# Side-chain replacements in a minibinder for riboflavin kinase

The target is riboflavin kinase from Pyrodictiaceae: MLQSTFHLLLVSGWAVLARLKITGQHVKGYGVGKYYVEHPYYNNVLQQLLNCKPYPGTFNIKTDIDWRELAIRCKPHIIPGVHSNDKVELGGVYVWHAWLEKTKVLLIRPLKSKHEPNVLELIACTRLEGHDKEYVVVEVECS

The starting binder is a 68-residue helical design: MMTIQELFAKYLQKIEDVDDINKEKLEELFKEFLEEAKELLKEAPSEEADRDLASYTSFFLDLIDSFQ

This is the structural model for those sequences.
Amino acid sequence: MLQSTFHLLLVSGWAVLARLKITGQHVKGYGVGKYYVEHPYYNNVLQQLLNCKPYPGTFNIKTDIDWRELAIRCKPHIIPGVHSNDKVELGGVYVWHAWLEKTKVLLIRPLKSKHEPNVLELIACTRLEGHDKEYVVVEVECS
Amino acid sequence: MMTIQELFAKYLQKIEDVDDINKEKLEELFKEFLEEAKELLKEAPSEEADRDLASYTSFFLDLIDSFQ
């Protein structure tokens, strides 16, 4: 199951990127992450991280792991917030590089998310397809 | 006894719970985290705990730097 993690434990003298395999259940709903993808500030950073123009929408998953446990295991990238004199405030976003099967994705959790702690959102270069309640496997890259 | 990992998770929750999180409040939480972590390390020193503390310190500093 976690052969890359097992391989990392056995390979001495190398730093090998570990991948943390998590499972989640796709949850249909209004995409809170669409706001982040469509906002010019976030979009610019997400494009650099993903190396493509992100599809304006997210694929939400209810995972087998709390986002705090994920952060313990894999340090996220942090998209900084922006504070402009009390008029406009943009919150930060925790971001991980990941794979949904063979598709490169970003796994995101806004710092002030109102979702349950085990809900994470996936962003990709193309629309991610899935049936409501479908189980998926996400491999998170740990640096 | 609480681990460094559990302490870090506690502080991630504290950050999420602050209504108007800003750099100053983050620095205060970071200082509190470090003080508690030092006490845990005195009672249960280990190389794993040291590596975890270094990683979480790096995370806190990156997060603080993300606020202007």

The target site spans helical residues (Trp67, Arg68, Ala71, Ile72), strand residues (Ile78, His83, Val88, Tyr94, Arg109, Pro110) and loop residues (Lys75, Pro76, Pro80, Gly81, Leu111, Lys112, Ser113). All structures and binding effects here are computed, and would need experiments to confirm them. Each step modifies the template, meaning the best design so far.

## p.Phe8Val, p.Asp17Thr and p.Ser66Pro

What do valine and threonine in the binder's helix 1 do alongside proline in helix 3? They are predicted to destabilize the complex. Neither design has a reliable placement on the target, so contacts cannot explain why.

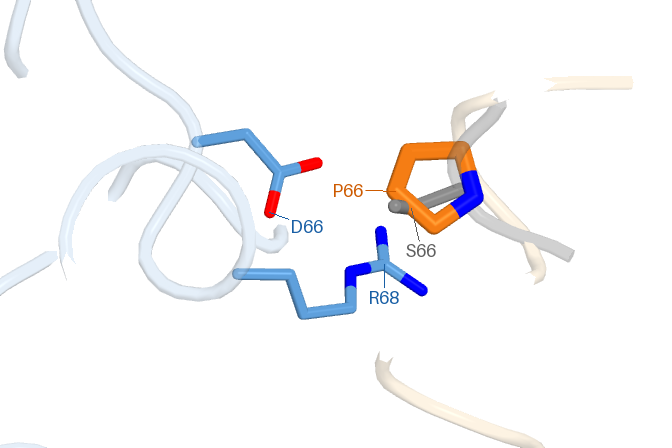
p.Ser66Pro near target Asp66 and Arg68, old binder overlaid on the new pose, with the old side chain gray, the new orange and target residues blue. Dashes in these pictures mark polar contacts in a single prediction; a bond that most other predictions lack is treated as absent in the text.

## p.Gln5Met, p.Glu16Ile and p.Ser66Val

What if three polar side chains become hydrophobic? Destabilization is predicted. Added nonpolar surface generally needs a matching patch, but the binding geometry is too uncertain to judge that here.

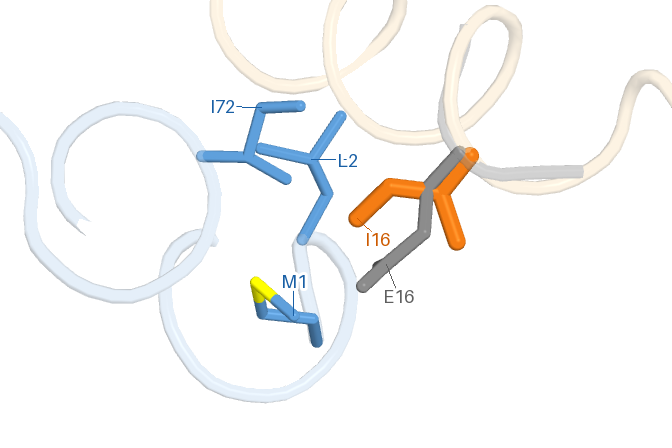
p.Glu16Ile near target Met1, Leu2 and Ile72, old binder overlaid on the new pose.

## p.Leu12Val and p.Gln13Glu

How does helix 1 take a shorter hydrophobic residue and a new negative charge? The pair is predicted to destabilize the complex, with no dependable contacts to interpret.

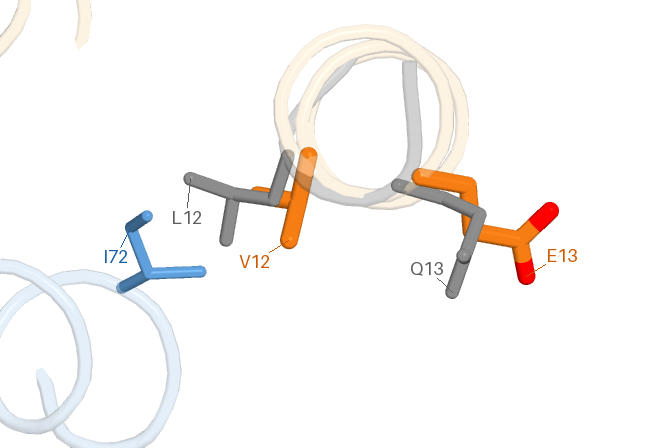
p.Leu12Val and p.Gln13Glu with target Ile72, old binder overlaid on the new pose.

## p.Asp62Thr

Does exchanging an acid in helix 3 for neutral threonine matter? The modelled complex becomes less stable. The lost charge may contribute, although neither design is placed well enough to tell.

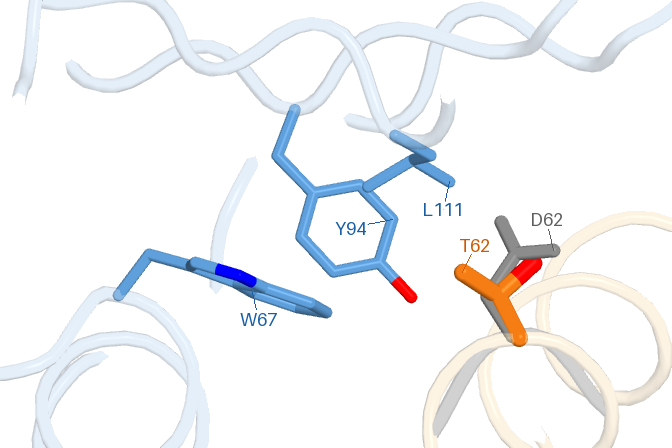
p.Asp62Thr near target Trp67, Tyr94 and Leu111, old binder overlaid on the new pose.

## p.Phe8Leu, p.Leu12Ile and p.Phe59Pro

What follows from reshaping three hydrophobic residues? The combination is expected to destabilize the complex. Proline lacks the backbone hydrogen that helices rely on and may disturb helix 3, but the placement remains unresolved.

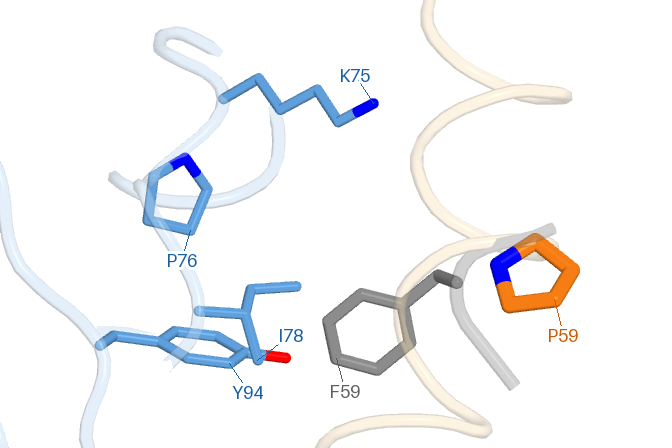
p.Phe59Pro near target Lys75, Pro76, Ile78 and Tyr94.

## p.Gln5Lys and p.Leu63Ile

How do lysine in helix 1 and isoleucine in helix 3 fare? They are predicted to stabilize the complex greatly, and this variant becomes the template.

The binder now has a well-defined placement, with its Lys5 against target Ile72 and its Ile63 against target Tyr94. Lysine's long hydrocarbon stem can cover a nonpolar surface, while isoleucine branches nearer the backbone than leucine and may fit the aromatic ring better. Neither replacement can be credited separately.

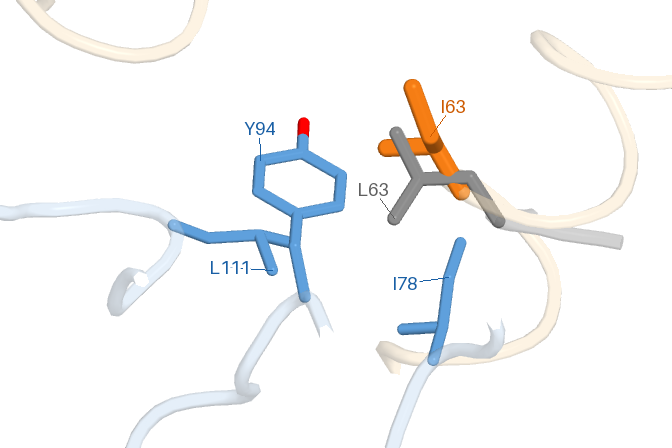
p.Leu63Ile near target Ile78, Tyr94 and Leu111.

## p.Ile21Trp, p.Phe59Trp and p.Asp62Tyr

What happens with three large aromatic replacements? Strong destabilization is predicted, and the placement becomes uncertain.

In the template, binder Ile21 rests against target Lys112, and binder Asp62 forms a salt bridge with target Lys75. Binder Phe59 lies among target Ala71, Lys75, Pro76, Ile78 and Tyr94. Crowding that patch and removing the charge pair are both plausible costs.

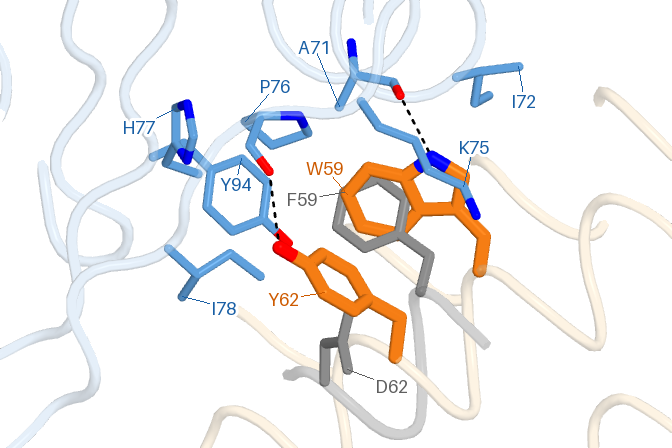
p.Phe59Trp and p.Asp62Tyr near target Ala71, Lys75, Pro76, Ile78 and Tyr94.

## p.Leu12Phe

Can a ring take leucine's place at binder position 12? This replacement is predicted to destabilize the complex sharply. Leu12 nestles against target Trp67 and Arg68, whereas the variant cannot be positioned reliably. The larger, more rigid phenylalanine probably has the wrong shape for that space.

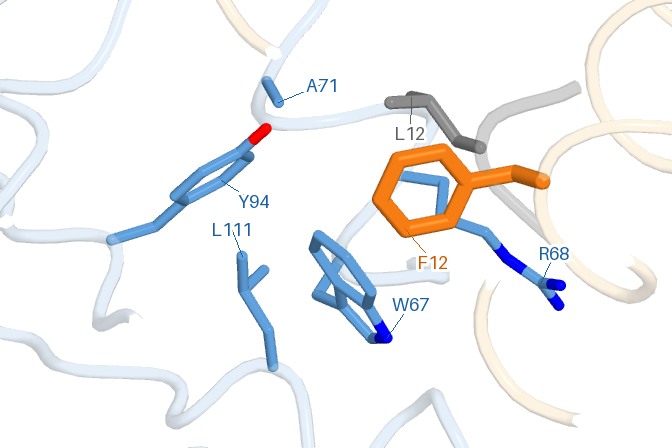
p.Leu12Phe near target Trp67, Arg68, Ala71, Tyr94 and Leu111.

## p.Val18Ala and p.Phe67Leu

What does trimming two binder loop residues do? The computed complex is much less stable, and its geometry is uncertain. Binder Val18 hydrogen-bonds to target Lys112 through its backbone, which alanine could also do. Binder Phe67 covers target His83 and Leu111, so losing its ring is the likelier cost, though that replacement is not tested alone.

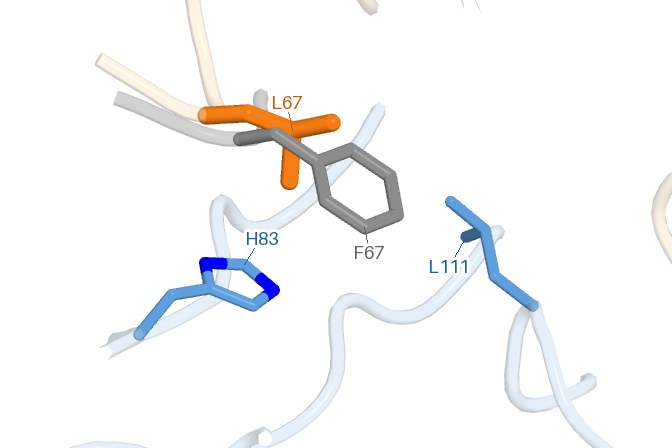
p.Phe67Leu near target His83 and Leu111, variant overlaid on the earlier pose.

## p.Gln13His, p.Glu16His and p.Asp62Glu

How does the template respond to two histidines and a longer acid? They are predicted to destabilize the complex substantially.

Binder His13 hydrogen-bonds to target Arg68, and binder Glu62 keeps the bridge to target Lys75. Binder His16 meets target Trp67, Arg68, Tyr94 and Leu111, but gives up glutamate's salt bridge to target Arg109 and its backbone bond to target Lys112. Binder Ile15 and Ile21 also release that lysine. New contacts around target Arg68 and Ile72 apparently cannot compensate.

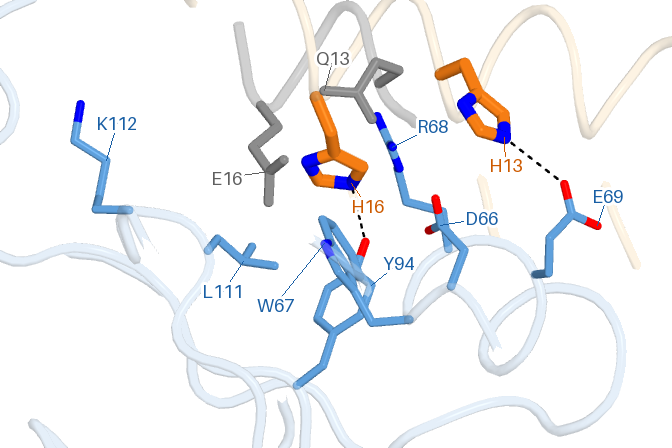
p.Glu16His and p.Gln13His near target Trp67, Arg68, Tyr94, Leu111 and Lys112.

## p.Tyr56Leu

What if a tyrosine in helix 3 becomes leucine? The replacement is predicted to stabilize the complex and joins the template.

Binder Tyr56 touches target Ile72 and hydrogen-bonds to its backbone, while leucine keeps only the nonpolar contact. Binder Phe8 now reaches that isoleucine too, and target Ile78 meets binder Ser66 instead of Phe59. A better hydrophobic fit may outweigh the lost bond.

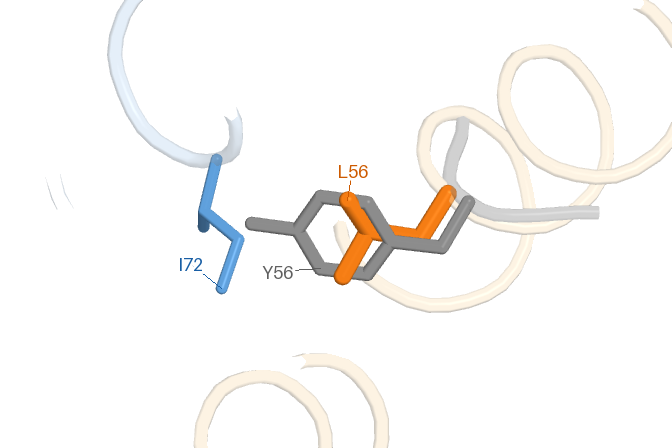
p.Tyr56Leu beside target Ile72.

## p.Ile15Leu

Does moving a side-chain branch at binder position 15 matter? It is predicted to destabilize the complex. The backbone of Ile15 hydrogen-bonds to target Lys112, which Leu15 only grazes. Side-chain shape may therefore help position the backbone for that bond.

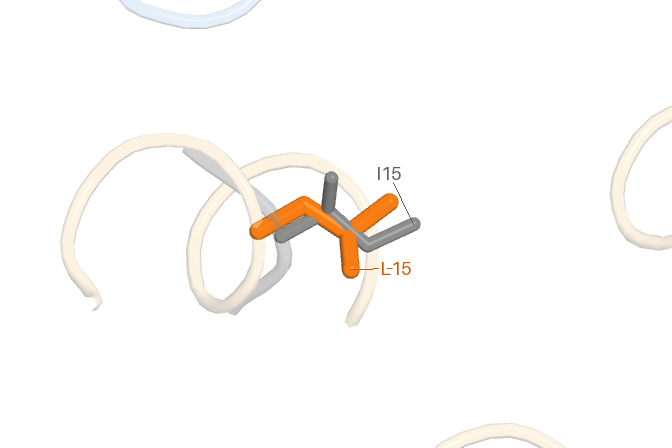
p.Ile15Leu, with no target residue close enough to draw.

## p.Gln13Glu

What does a negative charge at binder position 13 do alone? Predicted stability is essentially unchanged, so the template keeps glutamine. Glutamate turns a glancing contact with target Arg68 into a salt bridge, but the cost of stripping water from both charges may cancel their attraction.

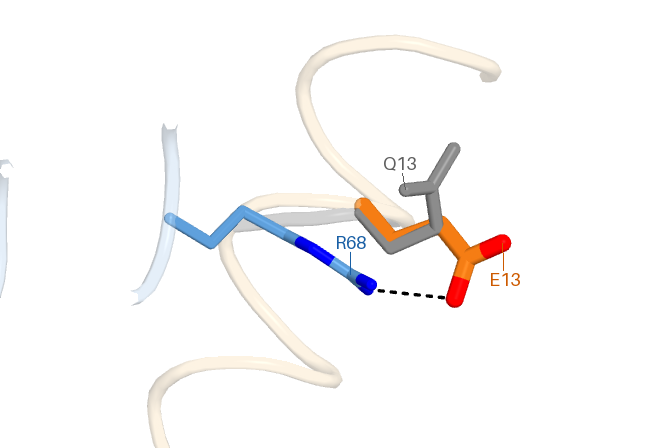
p.Gln13Glu beside target Arg68.

## p.Leu12Ile and p.Ser66Val

How do two side chains that branch near the backbone fare? Severe destabilization is predicted, with no trustworthy placement.

In the template, binder Leu12 fits against target Trp67 and Arg68. Binder Ser66 lies by target Ile78 and Pro80, sharing a backbone-to-backbone hydrogen bond with target Gly81. Branching could obstruct either close approach, and this step cannot separate them.

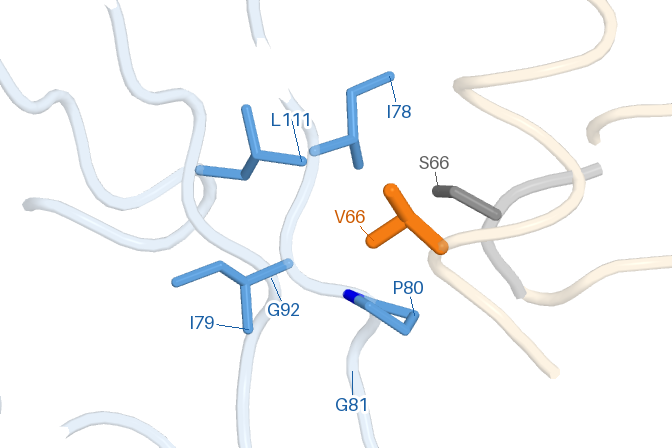
p.Ser66Val near target Ile78, Pro80, Gly81 and Leu111.

## p.Ala9Gln and p.Phe59Val

What if binder position 9 grows while position 59 shrinks? The pair is predicted to destabilize the complex markedly, leaving its arrangement unclear. Valine probably cannot span the surface that Phe59 covers on target Ala71, Lys75, Pro76 and Tyr94. Glutamine may also crowd target Arg68 and Ile72, which alanine just brushes.

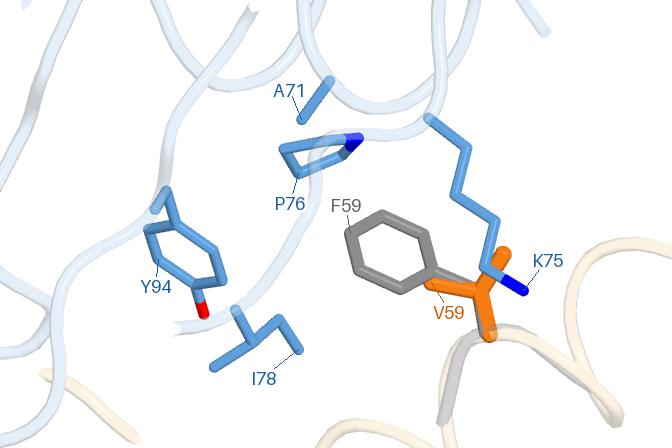
p.Phe59Val near target Ala71, Lys75, Pro76, Ile78 and Tyr94, variant overlaid on the earlier pose.

## p.Glu16Ser

Can a short hydroxyl side chain replace the acid at binder position 16? The modelled complex loses stability.

Serine keeps the backbone bond to target Lys112 and adds a hydrogen bond to the backbone of target Leu111, but the salt bridge to target Arg109 disappears. Elsewhere, the binder loop gains bonds to target His83 and Val88, while binder Ile15 and Ile21 leave target Lys112. As with histidine here, the result suggests that glutamate anchors this region.

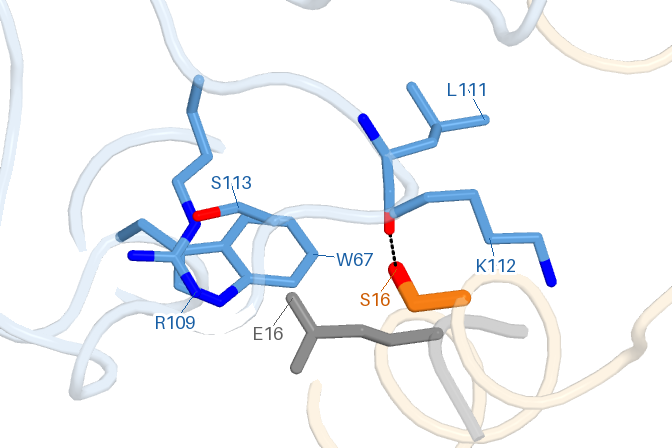
p.Glu16Ser near target Trp67, Arg109, Leu111, Lys112 and Ser113.

## p.Val18Asp, p.Phe59Met and p.Ser66Leu

What comes of an acid in the loop, with methionine and leucine in helix 3? They are expected to destabilize the complex greatly, and the variant's contacts are unreliable. Flexible methionine may cover the patch around target Pro76 less well than a ring, and leucine may hinder the backbone's approach to target Gly81. The acid's share is unknown.

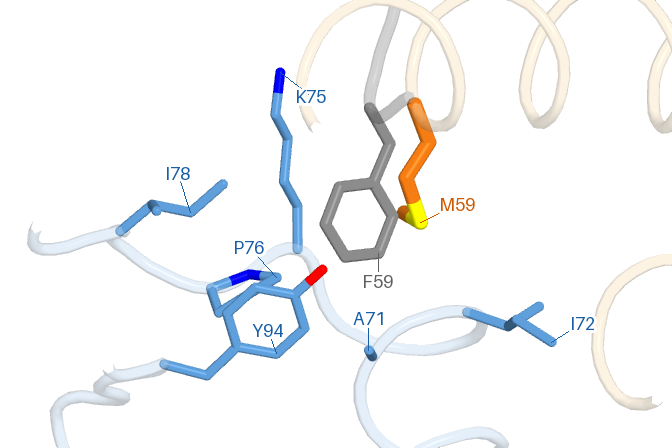
p.Phe59Met near target Ala71, Ile72, Lys75, Pro76, Ile78 and Tyr94.

## p.Asp62Val

What if binder position 62 becomes nonpolar? A large destabilization is predicted. Valine cannot form aspartate's salt bridge with target Lys75, and the binder loses its defined placement. The charge pair probably matters, although valine's branching may also contribute.

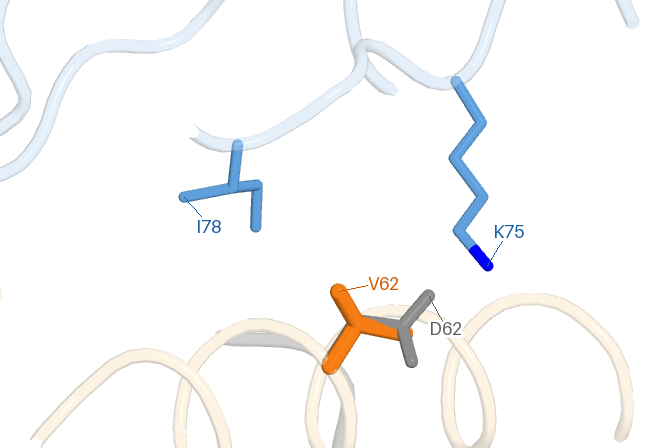
p.Asp62Val near target Lys75 and Ile78, variant overlaid on the earlier pose.

## p.Ala9Ser, p.Val18Ala and p.Ile21Leu

How does serine in helix 1 combine with alanine and leucine in the loop? Together they are predicted to stabilize the complex, and all enter the template.

Binder Ser9 and Gln13 both gain hydrogen bonds to target Arg68. Binder Ala18 preserves the backbone bond to target Lys112, while Leu21 leaves that lysine and lightly touches target Val88. A small hydroxyl seems well suited to the arginine, but no replacement is isolated here.

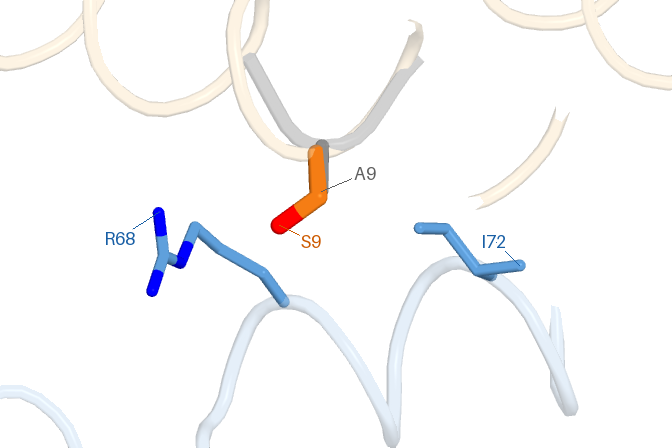
p.Ala9Ser near target Arg68 and Ile72.

## The resulting design and the target's preferences

The best design in the series is: MMTIKELFSKYLQKIEDADDLNKEKLEELFKEFLEEAKELLKEAPSEEADRDLASLTSFFLDIIDSFQ

It carries p.Gln5Lys, p.Ala9Ser, p.Val18Ala, p.Ile21Leu, p.Tyr56Leu and p.Leu63Ile. Its interface is modelled with confidence, and its complex is predicted to be far more stable than the starting one.

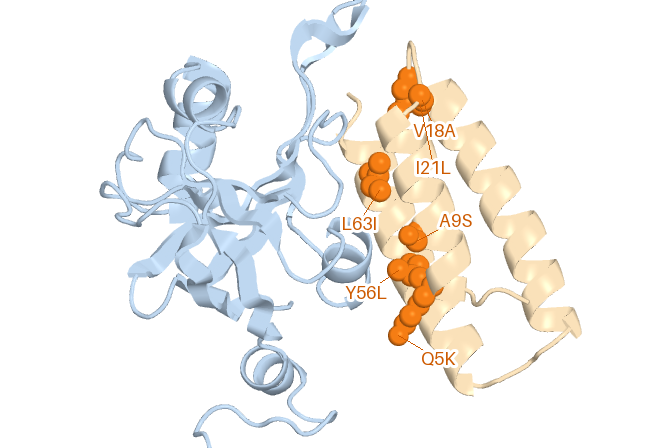
The whole final complex, target pale blue and binder pale orange, with side chains that differ from the start as orange spheres.

Along the binder's helix 1, the predictions favor leucine at 12 against target Trp67 and Arg68, a small polar residue at 9 beside that arginine, and glutamate at 16 for target Arg109. The backbones of binder residues 15, 16 and 18 hold target Lys112, while binder Lys5, Phe8, Leu12 and Leu56 gather nonpolar surface around target Ile72.

In and just beyond helix 3, they favor phenylalanine at 59 and isoleucine at 63 over target Tyr94, aspartate at 62 for target Lys75, compact serine at 66 by target Gly81, and phenylalanine at 67 against target Leu111. Several of these preferences rest on combined replacements and are less certain.

The predictions disfavor removing the acids at binder positions 16 and 62, reshaping the side chains at 12, 15 or 59, and enlarging residue 66. An extra hydrogen bond or salt bridge does not by itself raise predicted stability, especially when existing anchors are lost to make it.